Biochemist: The target is UPF0235 protein A3G50_00750 from the Parcubacteria group: MKIFVKAKPNAKEEKVQKIDDNHYLVAVKEPPAQGKANRAIIEALATYFGMSSLRINIISGHISRNKIIVLLRKMSRRDKIS

The starting antibody Fv is: VH: EVQLQQSGPVLVKPGASVKISCKASGYTSTTSVYHWVRQSNGKSLEWIGRIIVGFGDASYKHNFKDKASLTVDKSSSTAYMELHSLTSEDSAVYYCARNMFDYWGQGTTLTVSS VL: QAVVTQESALTTSPGETVTLTCRSSTGAVKSSNFANWVQEKPDHLFTGLIAGTSNRKPGVPARFSGSLIGDKAALTITGAQTEDEAIYFCALFYKNVWVFGGGTKLTVL

This is the structural model for those sequences.
Amino acid sequence: MKIFVKAKPNAKEEKVQKIDDNHYLVAVKEPPAQGKANRAIIEALATYFGMSSLRINIISGHISRNKIIVLLRKMSRRDKIS
Amino acid sequence: EVQLQQSGPVLVKPGASVKISCKASGYTSTTSVYHWVRQSNGKSLEWIGRIIVGFGDASYKHNFKDKASLTVDKSSSTAYMELHSLTSEDSAVYYCARNMFDYWGQGTTLTVSS
Amino acid sequence: QAVVTQESALTTSPGETVTLTCRSSTGAVKSSNFANWVQEKPDHLFTGLIAGTSNRKPGVPARFSGSLIGDKAALTITGAQTEDEAIYFCALFYKNVWVFGGGTKLTVL
């Protein structure tokens, strides 16, 4: 499942706002340096969706305010065993 | 404004199963999250679990993993919770809530009596 | 195993400022606990007020604000009104589960 995120690093407050069906505004306190903001964005979305952060991947825009993020399906029992 | 309409009150015997519905007015997107919460004796709220529409996968608090089963029908914008092996301790008002608990259903009273 | 603790009851008067608190048994409440505040009015009328510590839901009056104060999440009502008489629940996120507090009954006299 693909979503489009407008990131706001160095924010005063954390915020996850759903703009429409697949567009989100995500504000984080962390700076954009050294992947800190990207990790914080992933954790904020994990909280919003109530899922593991391992299911949340930035596939485009790692250094951009405009990111494409994929939400991954939960691993099957068979995948966990193998 | 979004409204969540839940199915009506239910009276059942111990050991039964019940399915509670939560219909959203308007659309339900693939990124929508539906939470289920119960309130016993007008006291604290207990989070049961949530389901993400687009995946149809559910996550539960540990003590509800064998008690509740969450599903969603995207075409009808309706979330469902099935409760299993009911006992009198499951008597409560059950709520659905959307996304970050912004909108709540009116509640469904479940009474489990012998 | 986390327990979320709130004041059981508070009394205020119209026009006064009142602060409700939300404490975690695991330590200081952080942004990562994503504190949410929900209002219950008579006859089981629930609505969200604040998400993610401080983000007011659209349409919620500006007198409601959320913050972290010391080790706790806080809901502040600046200039309480009689219609604010309600029960207020906080919810904290712990990795993959939500835990609700016991609720605070606010009386406005």

All structures and changes in binding here are computed predictions, unconfirmed by experiment.

Numbering each chain sequentially, with H: and L: for the antibody's heavy and light chains and no prefix for the target, how does L:G52Y/L:S54G in CDR-L2 fare?

Structural biologist: It is far inferior to the starting design by the score. Originally, L:G52 grazes E14 and L:S54 hydrogen-bonds to E13. The mutant has no reliable pose, so I can only infer that tyrosine crowds this target loop or that the lost hydroxyl matters. The starting design remains the current lead.

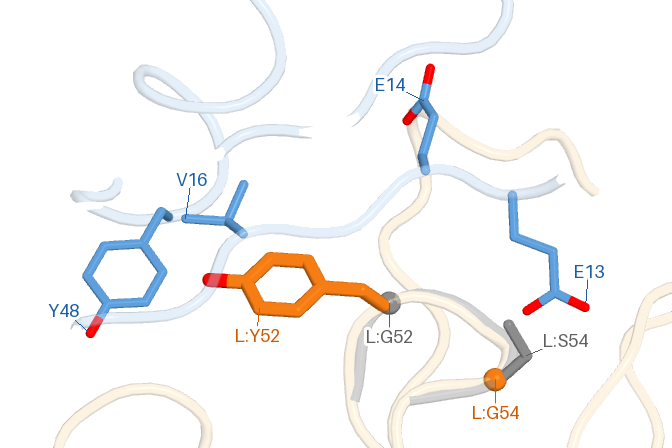
L:G52Y/L:S54G is overlaid on the earlier pose near E13, E14, V16 and Y48, with old side chains gray, new ones orange and target residues blue. Each close-up shows one of several predicted models, with close polar atoms joined by dashes; some don't hold up in repeat predictions, and the text doesn't count them.

Biochemist: What about H:D57S/H:M100L, in CDR-H2 and CDR-H3?

Structural biologist: By the score, that mutant is inferior, and it is dropped. In the current lead, H:D57 forms a salt bridge with R55, and H:M100 rests against Y48. Serine cannot supply that charge, but the new pose is uncertain and either mutation could be responsible.

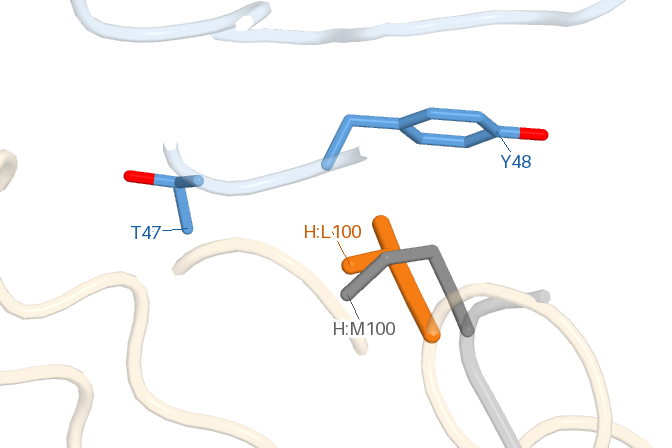
H:M100L is shown beside T47 and Y48.

Biochemist: And L:N96R, in CDR-L3?

Structural biologist: It scores about level with the current lead and is not kept. Neither asparagine nor arginine holds a steady contact with the target, which fits the result. Elsewhere, H:D57 picks up a contact with K74.

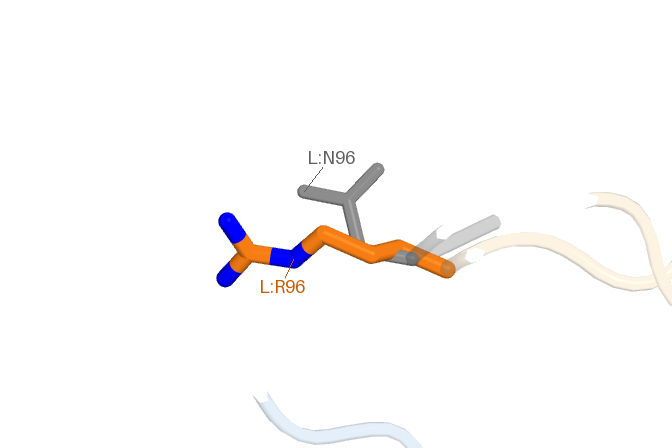
L:N96R is shown with no target residue near enough to draw.

Biochemist: What does H:F55N/L:S54E do?

Structural biologist: The score puts it far below the current lead. H:F55, in CDR-H2, nestles among M1, M51, L71, L72 and R73, and its backbone hydrogen-bonds to R73. A small, polar asparagine would cover this largely hydrophobic patch poorly, while L:E54 might repel E13. Both are inferences, since the mutant cannot be placed with confidence.

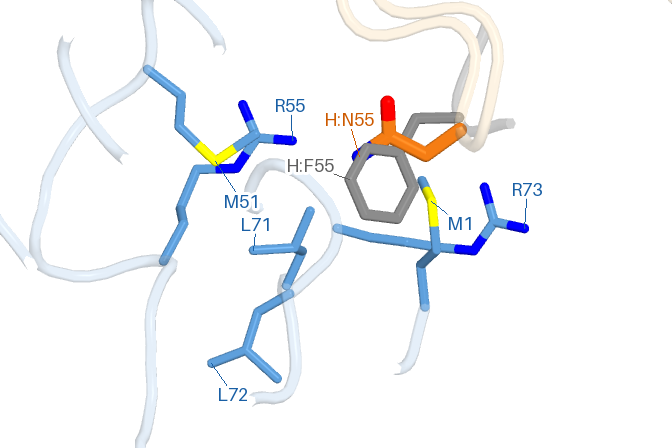
H:F55N is overlaid on the earlier pose among M1, M51, L71, L72 and R73.

Biochemist: How about H:T31G, in CDR-H1?

Structural biologist: The score is essentially unchanged, so threonine stays. H:T31 touches M1 and hydrogen-bonds to K18, Y24 and the D21 backbone. With glycine, the backbones of H:G31 and H:T30 bond to K18 instead, while other binder residues lose packing against D21, E14 and V16. The loop seems able to compensate for the missing side chain.

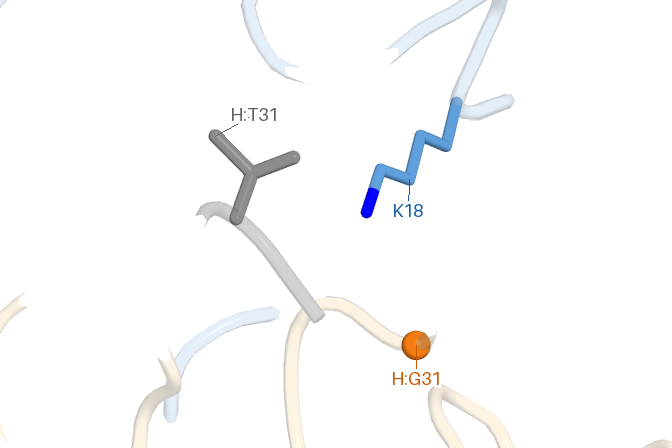
H:T31G is shown near K18, with the old binder overlaid on the new pose.

Biochemist: What happens with H:V33P/H:D57E?

Structural biologist: This pair is inferior by the score. H:V33 normally lies against F49, and proline may distort its stretch of CDR-H1. Glutamate keeps the charge that pairs with R55 but is one carbon longer, which may fit less well. Without a dependable pose, the cause stays open.

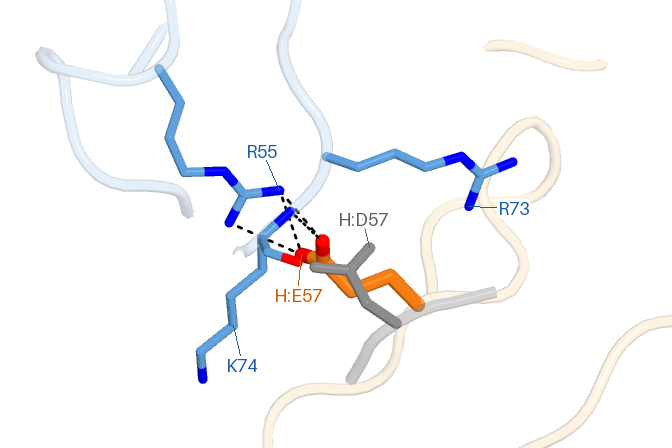
H:D57E is shown with R55, R73 and K74.

Biochemist: And H:R50L/H:G54A, both in CDR-H2?

Structural biologist: They prove far inferior by the score. Despite sitting near the like charge of R55, H:R50 hydrogen-bonds to the backbone of F49 and G50, which a leucine side chain cannot do. H:G54 only brushes M1 and R73, though glycine may allow a turn that alanine resists. The mutant's pose is too uncertain to check either idea.

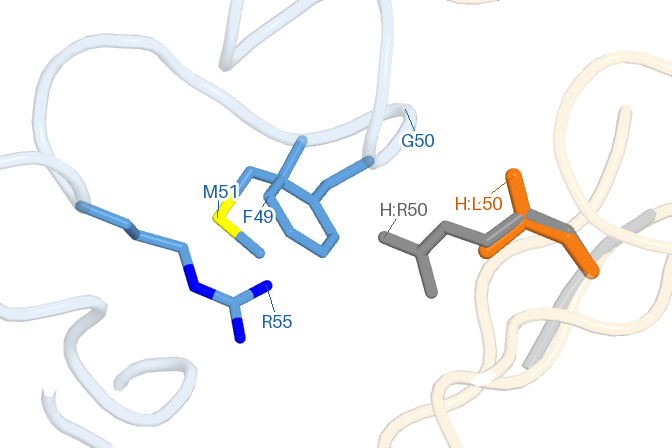
H:R50L is overlaid on the earlier pose beside F49, G50, M51 and R55.

Biochemist: How does H:S32D in CDR-H1 compare?

Structural biologist: It is superior by the score and becomes the current lead. Serine hardly reaches K18, on a target strand, whereas aspartate forms a salt bridge with it. As this is a single mutation, the new charge pair is the likely reason, apparently outweighing a lost contact between L:F93 and G50.

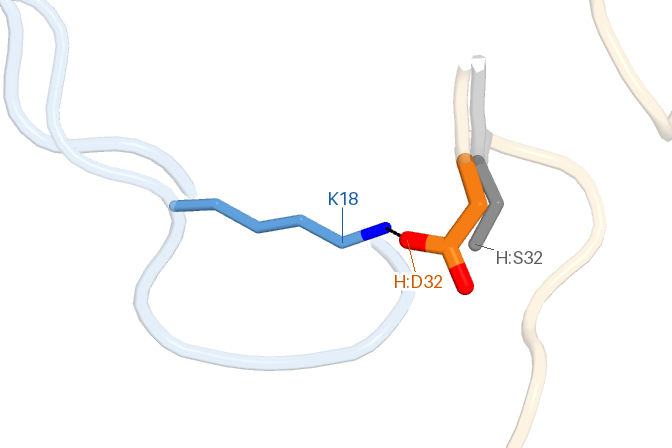
H:S32D is shown beside K18.

Biochemist: What comes of H:M100L/L:F34W?

Structural biologist: The mutant is superior by the score, and both mutations carry forward. Leucine keeps methionine's contact with Y48. In CDR-L1, tryptophan retains phenylalanine's packing against V16 and T47, extends to A44 and hydrogen-bonds to E14. Hydrogen bonds also appear from H:N99 to Y48 and from L:N55 to the E14 backbone. A larger ring with an NH donor plausibly suits this hydrophobic patch with its acidic edge, although neither mutation is assessed alone.

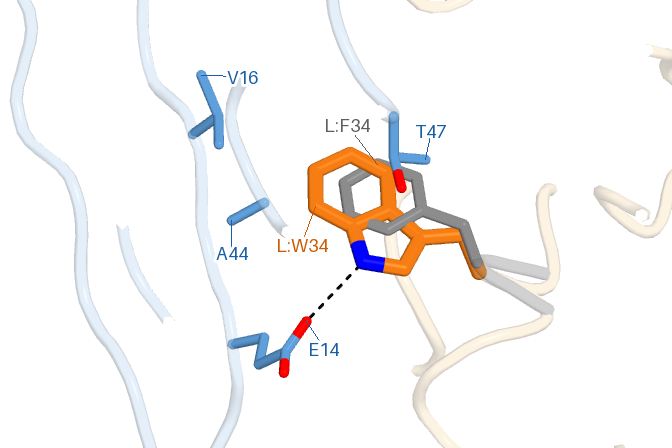
L:F34W is shown with E14, V16, A44 and T47.

Biochemist: Where does H:F55L land?

Structural biologist: Roughly even with the current lead by the score, so phenylalanine stays. Leucine keeps M1 and R73, gives up L71 and L72, and makes a backbone hydrogen bond to R73. Elsewhere, L:S31 loses its bond to K29. A smaller hydrophobic side chain appears sufficient here.

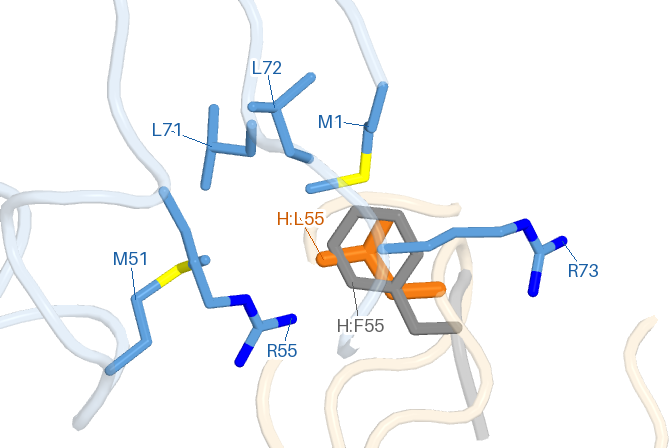
H:F55L is shown among M1, M51, L71, L72 and R73.

Biochemist: What about H:T31Y/L:W34K?

Structural biologist: That combination is far inferior by the score. Tyrosine keeps touching M1 and D21 but trades threonine's contacts with K18, Y24 and F49 for K2, I3 and N22. Lysine makes a salt bridge with E14 and still touches T47, yet loses V16 and A44. The new charge pair may be poor compensation for the ring's packing, or the tyrosine may be too bulky.

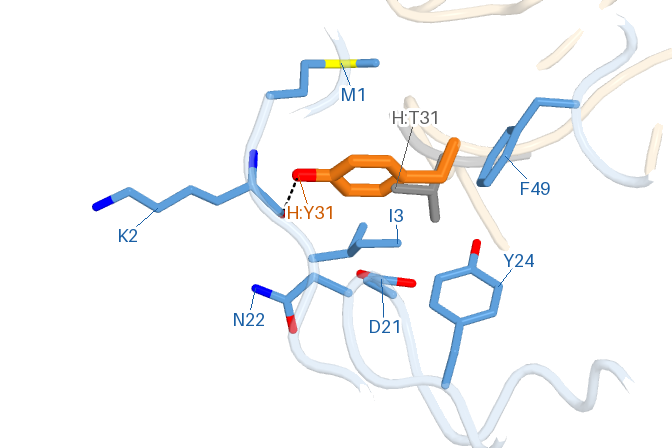
H:T31Y is shown with M1, K2, I3, D21, N22, Y24 and F49.

Biochemist: And H:I52G/L:F93Y, in CDR-H2 and CDR-L3?

Structural biologist: By the score it is inferior. Glycine removes the contact between H:I52 and F49, while tyrosine meets T47 as phenylalanine does. CDR-H1 also loses packing against D21 and Y24, despite a new hydrogen bond from H:T30 to D21. Uncovering F49 is a plausible cost, though the added hydroxyl cannot be ruled out.

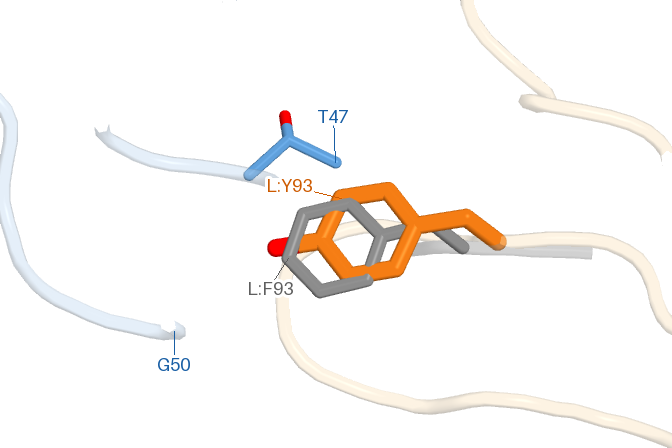
L:F93Y is shown beside T47 and G50.

Biochemist: How does H:T31W do on its own?

Structural biologist: It is far inferior by the score. Threonine fits among M1, Y24 and F49, and the tryptophan mutant yields no trustworthy pose. Since glycine is tolerated in the starting design and the tyrosine-containing mutant fares badly, excess bulk seems a better explanation than losing threonine's hydrogen bonds.

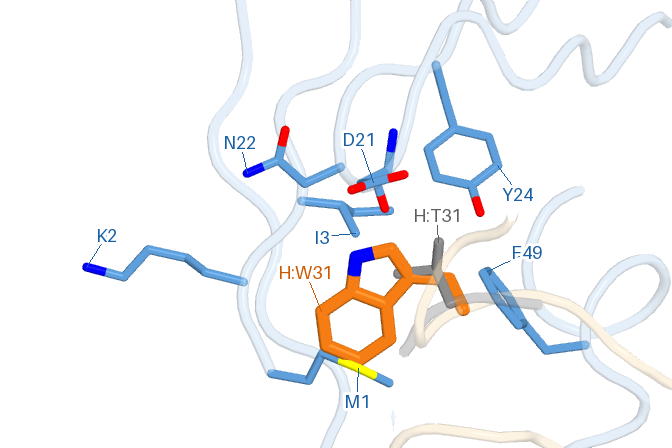
H:T31W is overlaid on the earlier pose near M1, D21, Y24 and F49.

Biochemist: What is the result for L:S32K/L:Y94H/L:N96R?

Structural biologist: Superior by the score, making this the current lead. None of the three original residues contacts the target steadily. Now L:K32, in CDR-L1, forms salt bridges with the loop residues E14 and E30. In CDR-L3, L:R96 touches S52, while L:H94 makes no lasting contact. L:W34 also gains K15. Given the earlier neutral result for L:N96R, lysine's pairing with two acids is an attractive explanation, but its contribution is not isolated.

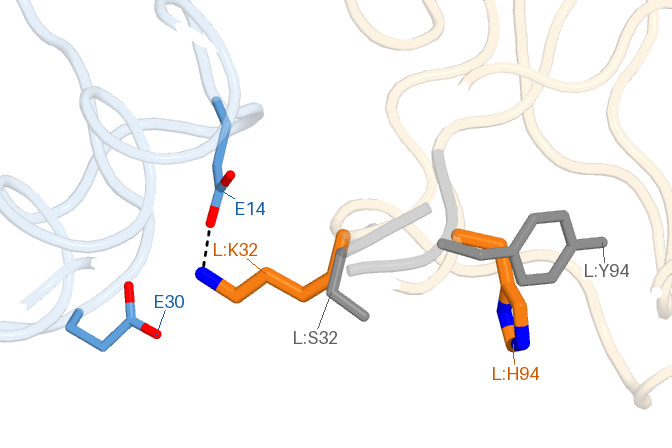
L:S32K/L:Y94H is shown with E14 and E30.

Biochemist: What about H:Y27A/H:T30M/H:D32T, all in CDR-H1?

Structural biologist: The score ranks it as far inferior. Alanine loses tyrosine's hydrogen bond and packing with D21, and H:T32 offers K18 a hydrogen bond in place of a salt bridge. H:M30, like the threonine it replaces, only skims M1. Packing of H:D57 against K74 and L:W34 against E14 also disappears. The losses at D21 and K18 may both contribute.

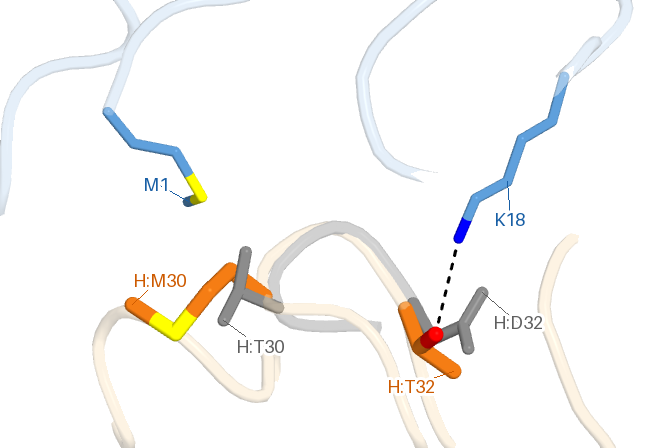
H:T30M/H:D32T is shown near M1 and K18.

Biochemist: And H:F55Y/H:D57R/L:S54R?

Structural biologist: It is far inferior to the current lead by the score. Tyrosine keeps phenylalanine's contacts and adds M51, plus hydrogen bonds to the L71 and L72 backbone. L:R54 turns a glancing contact with E13 into a salt bridge. However, H:R57 loses the salt bridge to R55 and scarcely reaches K74. Placing a positive charge beside those basic residues may outweigh the added contacts, though the three effects cannot be separated.

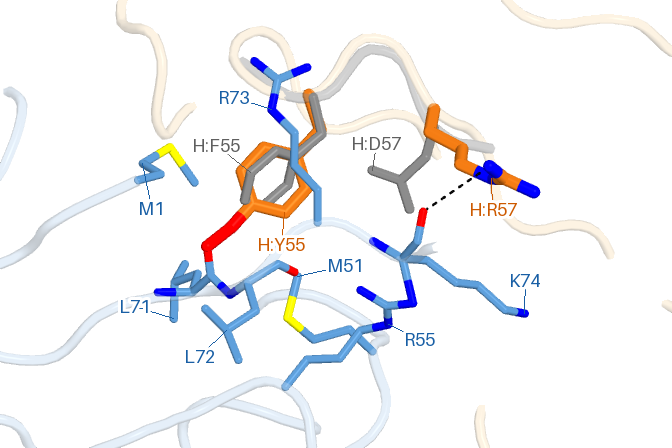
H:F55Y/H:D57R is shown with M1, M51, R55, L71, L72, R73 and K74.

Biochemist: Which design is best overall?

Structural biologist: The one carrying H:S32D/H:M100L/L:S32K/L:F34W/L:Y94H/L:N96R. It is far superior to the starting design by the score, and its interface is predicted with confidence. Its sequence is: VH: EVQLQQSGPVLVKPGASVKISCKASGYTSTTDVYHWVRQSNGKSLEWIGRIIVGFGDASYKHNFKDKASLTVDKSSSTAYMELHSLTSEDSAVYYCARNLFDYWGQGTTLTVSS VL: QAVVTQESALTTSPGETVTLTCRSSTGAVKSKNWANWVQEKPDHLFTGLIAGTSNRKPGVPARFSGSLIGDKAALTITGAQTEDEAIYFCALFHKRVWVFGGGTKLTVL

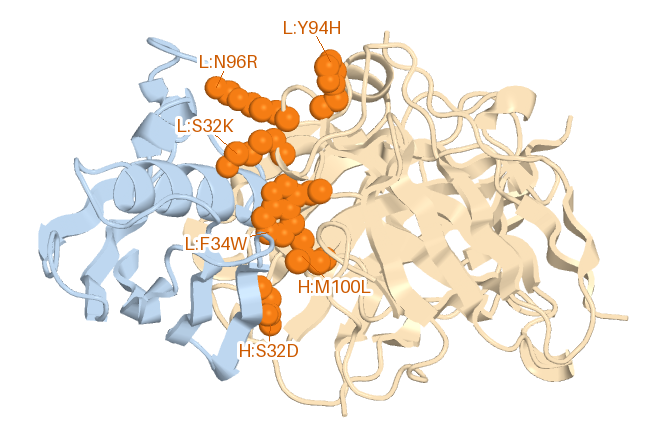
The final complex has the target in pale blue and the binder in pale orange, with side chains that differ from the start as orange spheres.

Biochemist: So what does this target want from a binder?

Structural biologist: The predictions favor hydrophobic coverage of the helix bearing T47, Y48 and F49. L:W34 and L:F93 meet T47, H:L100 meets Y48, and H:V33 and H:I52 meet F49. At H:55, either phenylalanine or leucine serves against M1 and R73.

Around that core, they favor locally matched charges: aspartate at H:32 for K18, aspartate at H:57 for R55, and lysine at L:32 for E14 and E30. Only the first is supported by a single mutation. The favored design also keeps hydrogen bonds from H:Y27 to D21 and from H:R50 to the backbone of F49 and G50, along with a small residue at H:31.

The predictions disfavor a large aromatic at H:31. Less certainly, because the mutations come in combinations, they argue against bulk at L:52, a small polar residue at H:55, a positive charge at H:57, and stripping hydrophobic surface from H:52 or L:34.